A proline, sitting just after a cysteine where a loop turns into a helix, marks the site on our target, tRNA 2-thiouridine synthesizing protein A from Rhodospirillaceae. Beyond it, leucines and a valine form a hydrophobic patch edged with basic residues, and a second helix runs alongside.

The target sequence: MTATDPPNADRTADRVLDARDLRCPLPVLRARKVLVGMEAGAVLEVCANDPASVEDFRRFCEQGAADLVAQHAEGDGLYRHWLRRRPA

The starting binder, a nanobody: QVQLQESGGGLVQAGGSLRLSCAASAAGSTIEYLGWYRQAPGKERAAAAAAYLGGGGYAADSVKGRFTISRDNAKNTVYLQMNSLKPEDTAVYYCAAVTDDNDSSLYWGQGTQVTVSS

Structure prediction before any mutation:
């Protein structure tokens, strides 16, 4: 059923980070560590269940740490964030 | 072991300013996050502002434009400049840290009282 699929904006991720059960700011801090080890332009998908992660990843990316490609709220308390590693 | 030492709290008139400092030390680890949280009486502890190692930070919407965070990585110290203080800013302000070798929890300081009188 395609209606339940995640959004199709850069949905291909080079890495997936499971940050469920971590409270703010921990999902962002873990994502930051993973991104440092990725190639420039690569995409990290982060799975979180803290609703504060939506604002946290937005703020994290606004400061130039990564490009926020997409965010998707699944409706069951699951949030997915796609972040693109910026050039050094 | 992580040690956090807050300073700079006190009593100030509404409209005034205070500067909080948190000096952090961690033997054998890198402190990747230093932030300020505050807890007013009867309320949950909430983030006020934070700084990341390598640059960047934020201020919560309730204090944006009034509070500015800065970090001196050489001293492992974060500063919170608090301007245009309001009685609603009265709280215990806590420094919090995350290290590179323990990214599952926060280390907390003892807190410093900020009281803003009208």
């Amino acid at each position: 059923m395609t209606a339940t699929d995640p959004p199709n904006a850069d949905r291909t991720a080079d890495r997936v980070l499971d940050a469920r059960d971590l409270r703010c700011p921990l999902p962002v801090l873990r994502a930051r560590k993973v991104l440092v080890g990725m190639e420039a332009g690569a995409v990290l998908e982060v799975c979180a269940n803290d609703p504060a992660s939506v604002e946290d990843f937005r703020r994290f990316c606004e400061q130039g740490a990564a490009d926020l490609v997409a965010q998707h709220a699944e409706g069951d308390g699951l949030y997915r964030h796609w972040l693109r590693r910026r050039p050094a | 072991q992580v040690q956090l030492q807050e300073s700079g709290g006190g009593l100030v008139q509404a409209g005034g300013s205070l500067r909080l400092s948190c000096a952090a030390s961690a033997a054998g680890s890198t402190i990747e996050y230093l932030g300020w949280y505050r807890q007013a009486p009867g309320k949950e502890r909430a983030a006020a502002a934070a700084a990341y190692l390598g640059g960047g930070g934020y201020a919560a919407d309730s204090v944006k434009g009034r509070f500015t965070i800065s970090r001196d990585n050489a001293k492992n110290t974060v500063y919170l400049q608090m301007n245009s203080l309001k009685p609603e800013d009265t709280a215990v302000y806590y420094c919090a840290a995350v290290t590179d070798d323990n990214d599952s929890s926060l280390y907390w300081g003892q807190g410093t009282q900020v009281t803003v009188s009208s």

Both chains are numbered sequentially, with no antibody scheme. All structures and outcomes here are computed rather than measured, so real binding may differ. Each mutant is built on and compared with the template, the best design so far, and its swaps are dropped unless it becomes the new template.

## Mutant 1: positions 32 and 52

With tryptophan in place of Glu32 in CDR1 and glycine in place of Tyr52 in CDR2, the binder is predicted to underperform the template. It has no reliable docked position. Glu32 only skims the target, whereas Tyr52 rests on target Leu29. Losing that ring could explain the result, but so could the bulky tryptophan.

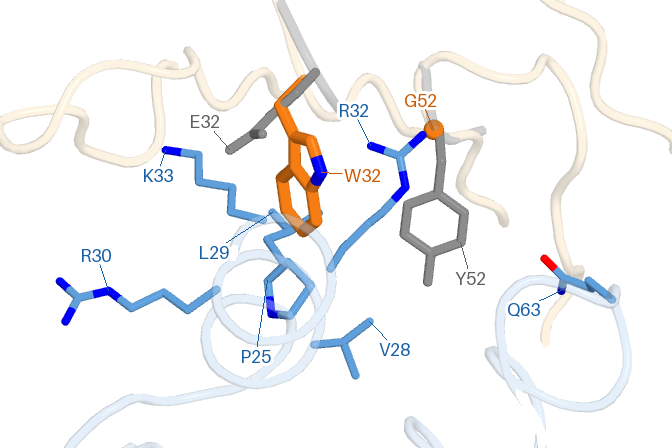
Tryptophan for Glu32 and glycine for Tyr52, overlaid on the template pose near target Leu29 and Arg32, with old side chains gray, new ones orange and target residues blue. Throughout, dashed lines are the polar contacts of just the one model drawn; the description keeps to bonds found in a majority of the models.

## Mutant 2: positions 58, 104 and 105

Given leucine in place of Tyr58 in CDR2, plus asparagine in place of Ser104 and aspartate in place of Ser105 in CDR3, the binder is expected to bind no differently. Leucine leans on target Arg59 as the ring does, asparagine keeps the hydrogen bond to target Arg30, and position 105 still just grazes target Leu26.

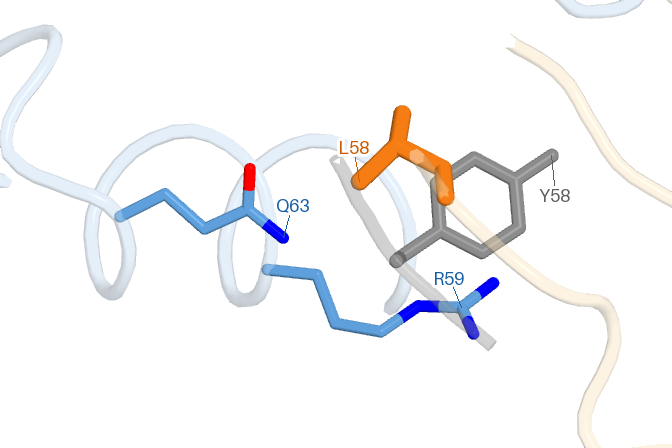
Leucine for Tyr58, beside target Arg59 and Gln63.

## Mutant 3: positions 58, 99 and 100

The predicted effect of phenylalanine in place of Tyr58, with alanine in place of Thr99 and serine in place of Asp100 in CDR3, is essentially unchanged binding. Phenylalanine still lies against target Arg59, so the hydroxyl looks dispensable. Position 99 stays out of contact. Position 100 loses its backbone hydrogen bond to target Lys33, and framework Asp61 its salt bridge to target Arg59, without apparent cost.

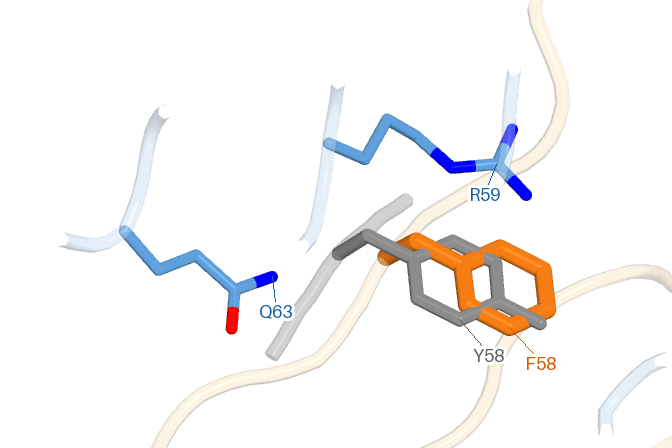
Phenylalanine for Tyr58, beside target Arg59 and Gln63.

## Mutant 4: positions 57 and 104

The mutant with threonine in place of Gly57 in CDR2 and aspartate in place of Ser104 shows unchanged predicted binding. Threonine preserves the backbone hydrogen bond to target Gln63. Aspartate turns the hydrogen bond with target Arg30 into a salt bridge, perhaps a redundant one, since binder Asp103 already pairs with that arginine.

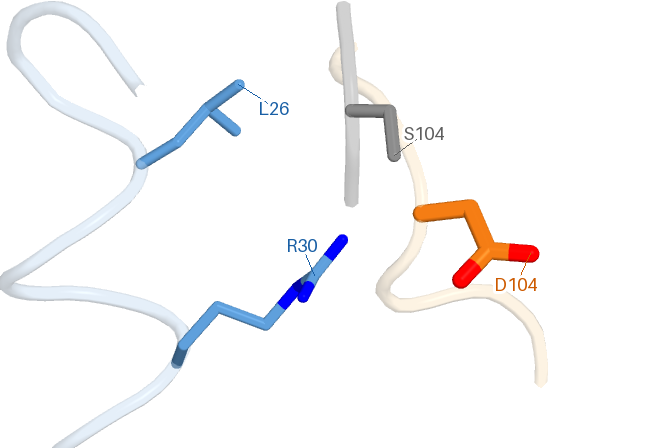
Aspartate for Ser104, near target Leu26 and Arg30.

## Mutant 5: positions 33, 99 and 104

With phenylalanine in place of Tyr33 in CDR1, valine in place of Thr99 and leucine in place of Ser104, the binder is expected to match the template. The ring still covers target Pro25 and Leu29, and valine makes no lasting contact. Leucine trades a hydrogen bond for packing against target Leu29, Arg30 and Lys33, while that lysine's salt bridge passes from binder Asp103 to Asp100.

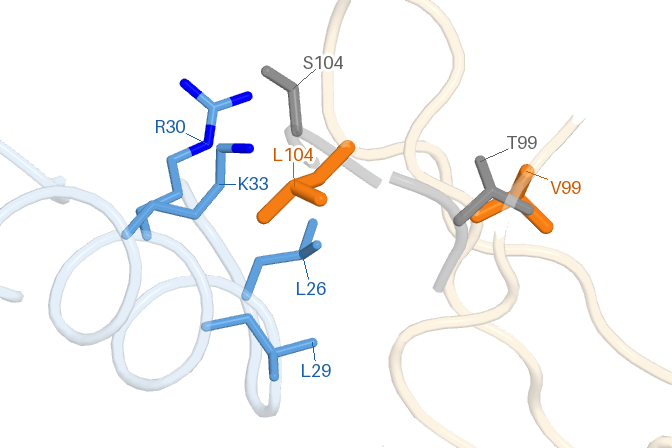
Leucine for Ser104 and valine for Thr99 near target Leu29, Arg30 and Lys33, with the old binder overlaid on the new pose.

## Mutant 6: positions 57 and 105

If the binder gets threonine in place of Gly57 and tyrosine in place of Ser105, it is predicted to bind about as well. The backbone bond to target Gln63 survives, and even tyrosine only brushes target Leu26. Framework Tyr37 gains a hydrogen bond to the backbone of target Cys24, but binder Leu106 slips off target Leu26, possibly an even trade.

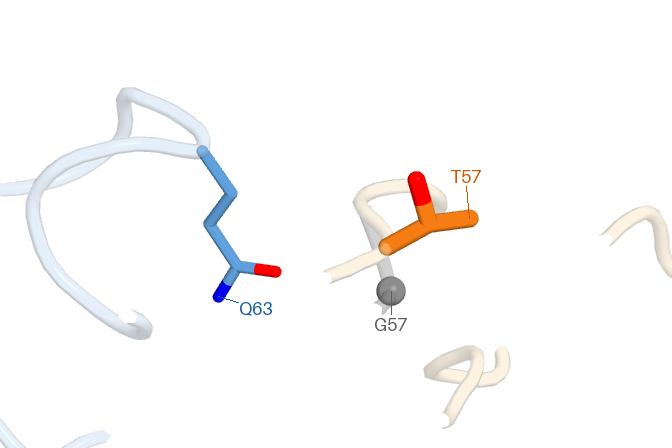
Threonine for Gly57, beside target Gln63.

## Mutant 7: position 33

The predicted effect of isoleucine in place of Tyr33 is weaker binding. No dependable pose emerges. Since phenylalanine is tolerated here, hydrophobicity alone seems insufficient: target Pro25 and Leu29 probably need a flat ring, which a shorter, branched side chain cannot imitate.

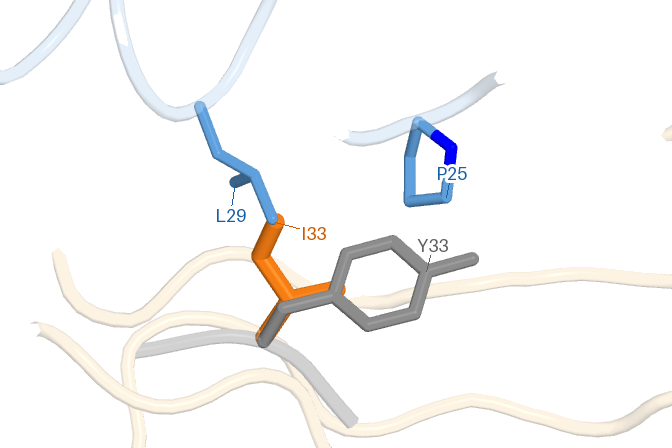
Isoleucine for Tyr33, overlaid on the template pose beside target Pro25 and Leu29.

## Mutant 8: positions 54 and 57

The mutant with proline in place of Gly54 and alanine in place of Gly57, both in CDR2, shows better predicted binding and becomes the template. Local contacts don't explain it: position 54 stays clear of the target, and 57 loses its backbone bond to target Gln63. Elsewhere, binder Tyr52 reaches target Pro25 and binder Tyr37 bonds to the backbone of target Cys24. Replacing two flexible glycines may steady the loop, though neither swap is tested alone.

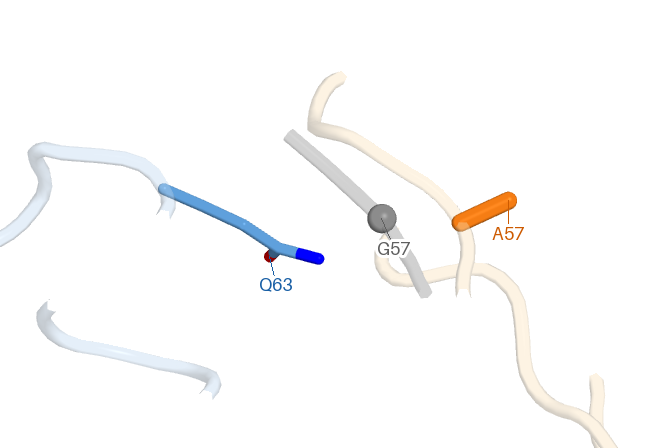
Alanine for Gly57, beside target Gln63.

## Mutant 9: position 56

With aspartate in place of Gly56 in CDR2, the binder is predicted to match the template. Aspartate presses against target Gln63, which glycine hardly reaches, but binder Tyr52 loses contact with target Val28. The two may cancel.

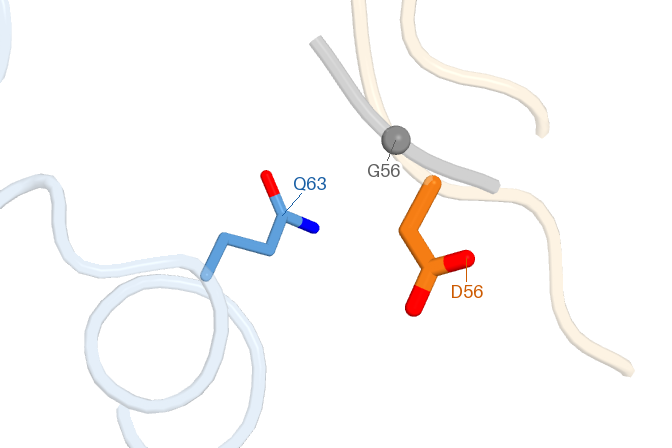
Aspartate for Gly56, beside target Gln63.

## Mutant 10: positions 33 and 105

Given valine in place of Tyr33 and tryptophan in place of Ser105, the binder is expected to bind far worse. Its placement becomes uncertain. I suspect the missing ring over target Pro25 and Leu29, as with isoleucine. Position 105 has accepted tyrosine, but tryptophan could still add to the damage.

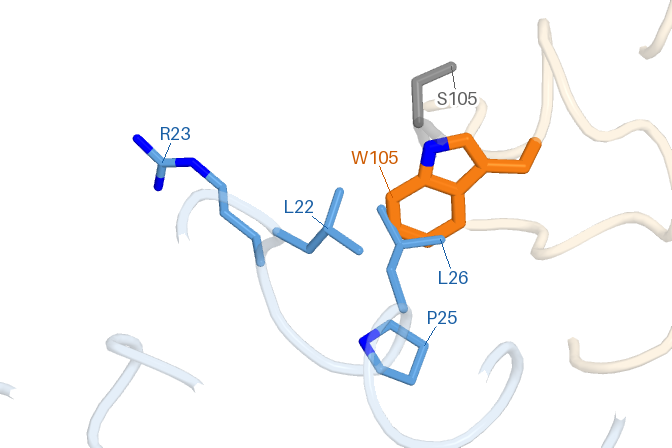
Tryptophan for Ser105, overlaid on the template pose near target Arg23, Pro25 and Leu26.

## Mutant 11: positions 98 and 103

The computed effect of phenylalanine in place of Val98 and methionine in place of Asp103, both in CDR3, is much weaker binding. There is no trustworthy pose. Val98 nestles among target Pro25, Leu26 and Leu29, where a ring may not fit, and methionine cannot reproduce the aspartate's salt bridges to target Arg30 and Lys33. Either could be responsible.

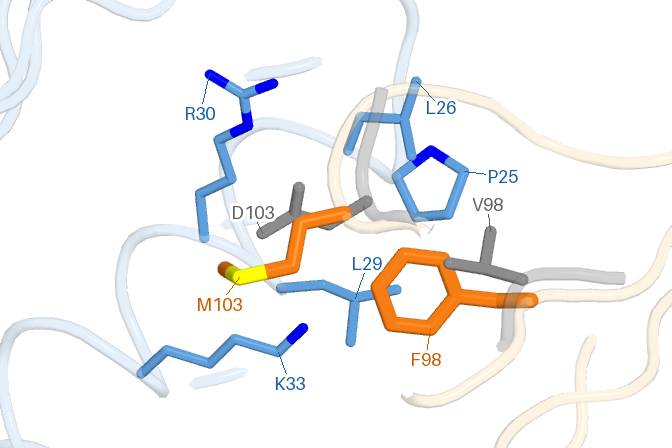
Methionine for Asp103 and phenylalanine for Val98, overlaid on the template pose near target Leu26, Leu29, Arg30 and Lys33.

## Mutant 12: positions 57, 99 and 106

The mutant with glutamine in place of Ala57, histidine in place of Thr99 and arginine in place of Leu106 shows far poorer predicted binding. It finds no convincing pose. The first two positions make little or no contact, whereas Leu106 in CDR3 covers target Pro25 and Leu26. Charge on that hydrophobic patch is my suspect, though it is not isolated here.

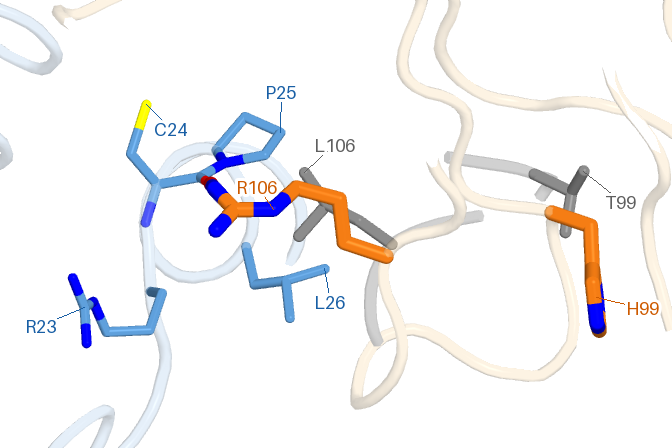
Arginine for Leu106 and histidine for Thr99, near target Arg23, Pro25 and Leu26.

## Mutant 13: position 52

With arginine in place of Tyr52, the binder is expected to underperform the template. Tyrosine spans target Pro25, Val28 and Leu29 and hydrogen-bonds to target Asp56; arginine merely grazes the valine. A flexible, charged chain seems a poor substitute for a ring on this nonpolar surface.

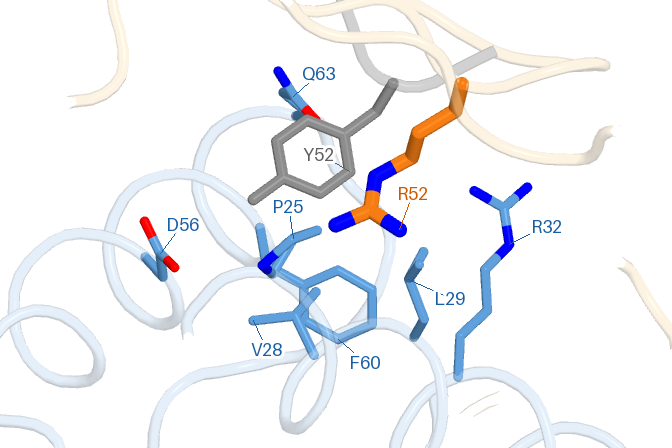
Arginine for Tyr52, near target Pro25, Val28, Leu29 and Asp56.

## Mutant 14: positions 32, 53 and 101

Given leucine in place of Glu32, phenylalanine in place of Leu53 in CDR2 and serine in place of Asp101 in CDR3, the binder is predicted to bind better. This becomes the template. Position 32 remains peripheral and 101 out of contact, but Phe53 makes a backbone hydrogen bond to target Arg32, and Ala57 regains one to target Gln63. Meanwhile binder Tyr37, Tyr52 and Tyr58 lose contacts with target Cys24, Pro25 and Asp56, respectively. CDR2 may be seating differently, but no single swap earns the credit.

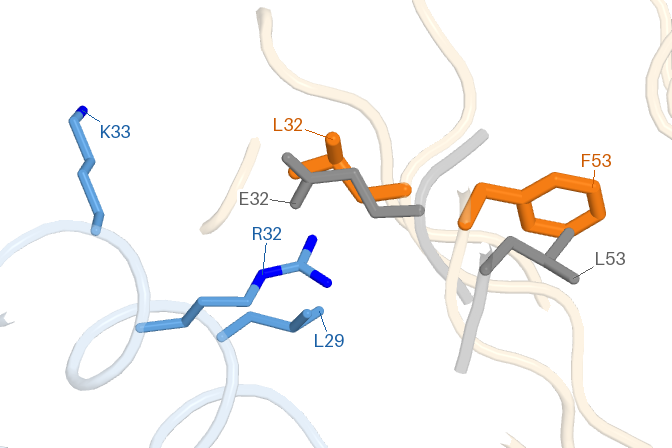
Leucine for Glu32 and phenylalanine for Leu53, near target Leu29, Arg32 and Lys33.

## Mutant 15: position 56

The expected effect of proline in place of Gly56 is much stronger binding, making this the new template. Where glycine only skims target Gln63, proline packs against both it and target Phe60. Binder Tyr52 now reaches target Pro25 and Phe60 too, and the backbone bond to target Arg32 shifts from binder Phe53 to Pro54. Aspartate here also met the glutamine without benefit, so the gain probably comes from contact with the phenylalanine and a stiffer loop.

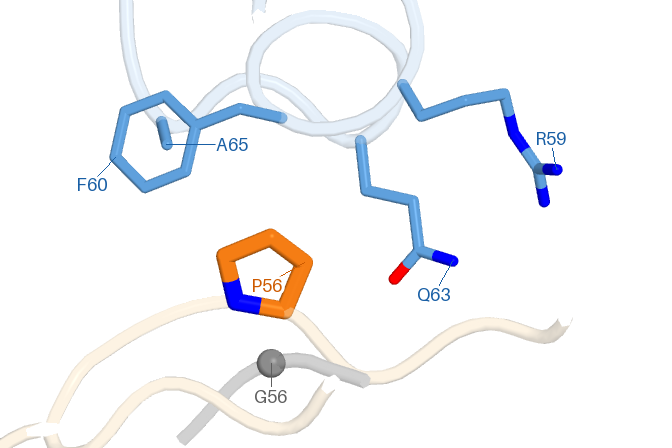
Proline for Gly56, beside target Phe60 and Gln63.

## Mutant 16: positions 32, 58 and 103

The mutant with glutamate in place of Leu32, lysine in place of Tyr58 and lysine in place of Asp103 shows far poorer predicted binding. Glutamate gains a salt bridge to target Arg32, but Lys58 scarcely meets target Arg59, and Lys103 forfeits the bridges to target Arg30 and Lys33, sitting near the latter's like charge. Binder Pro56 also leaves target Phe60, and Asp61 loses its hold on target Glu55. Adding positive charges opposite basic residues is the plausible cause.

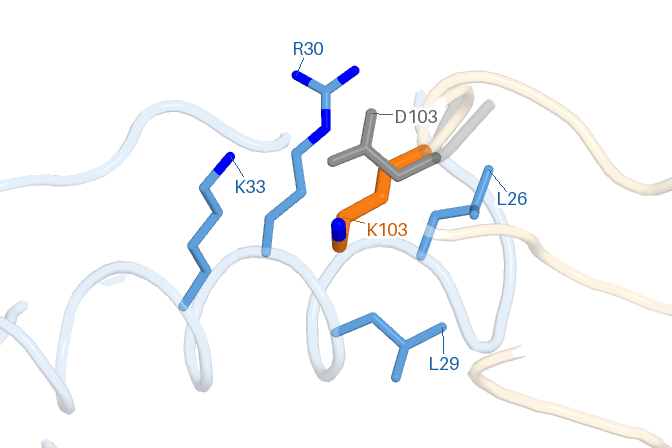
Lysine for Asp103, near target Leu29, Arg30 and Lys33.

## Mutant 17: positions 32, 52 and 103

With glutamine in place of Leu32, tryptophan in place of Tyr52 and lysine in place of Asp103, the binder is predicted to fall far short of the template. Glutamine stays peripheral, tryptophan keeps target Pro25 and Leu29 but loses Val28 and Phe60, and lysine again forfeits the salt bridges. Binder Arg45 and Trp108 now meet target Arg23, while Tyr33, Pro54 and Pro56 lose contacts. The binder seems to shift, and either the tryptophan or the lysine could drive that.

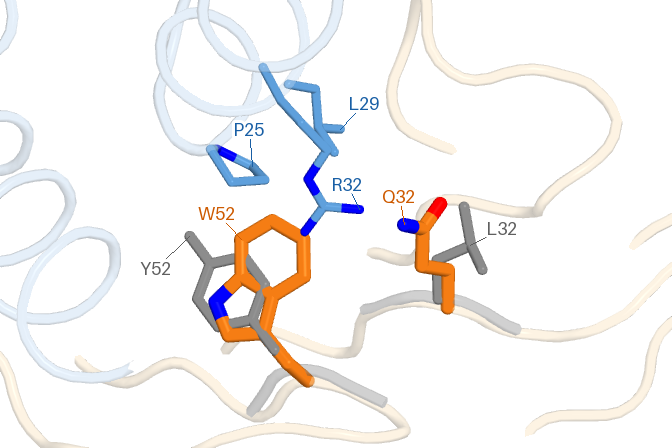
Tryptophan for Tyr52 and glutamine for Leu32 near target Pro25, Leu29 and Arg32, with the old binder overlaid on the new pose.

## What the target wants

The best design is mutant 15, carrying Leu32, Phe53, Pro54, Pro56, Ala57 and Ser101. It is predicted to bind far better than the start, with a confidently modelled interface.

Its sequence: QVQLQESGGGLVQAGGSLRLSCAASAAGSTILYLGWYRQAPGKERAAAAAAYFPGPAYAADSVKGRFTISRDNAKNTVYLQMNSLKPEDTAVYYCAAVTDSNDSSLYWGQGTQVTVSS

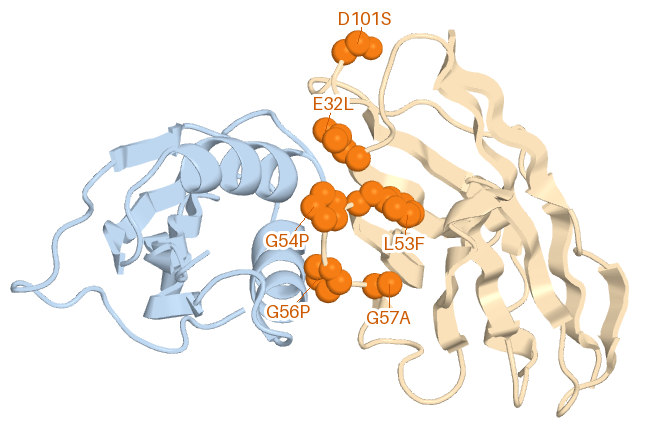
The final complex, target pale blue and binder pale orange, with side chains that differ from the start as orange spheres.

The predictions favor nonpolar cover for target Pro25, Leu26, Val28 and Leu29: an aromatic ring at binder position 33, tyrosine at 52 and probably the original Val98 and Leu106. They also favor a CDR2 with fewer glycines, above all with proline at 56 against target Phe60.

Around that core, binder Asp103 pairs with target Arg30 and Lys33, and binder Asp61 with target Arg58 and Arg59. Every mutant lacking Asp103 is predicted to bind far worse, though always with other swaps present. Binder position 58 accepts a ring or leucine, and 104 and 105 tolerate varied side chains without gain.

The predictions argue against branched aliphatic residues at 33, arginine at 52 and, less certainly, extra bulk at 52 or 98 and positive charge at 58, 103 or 106.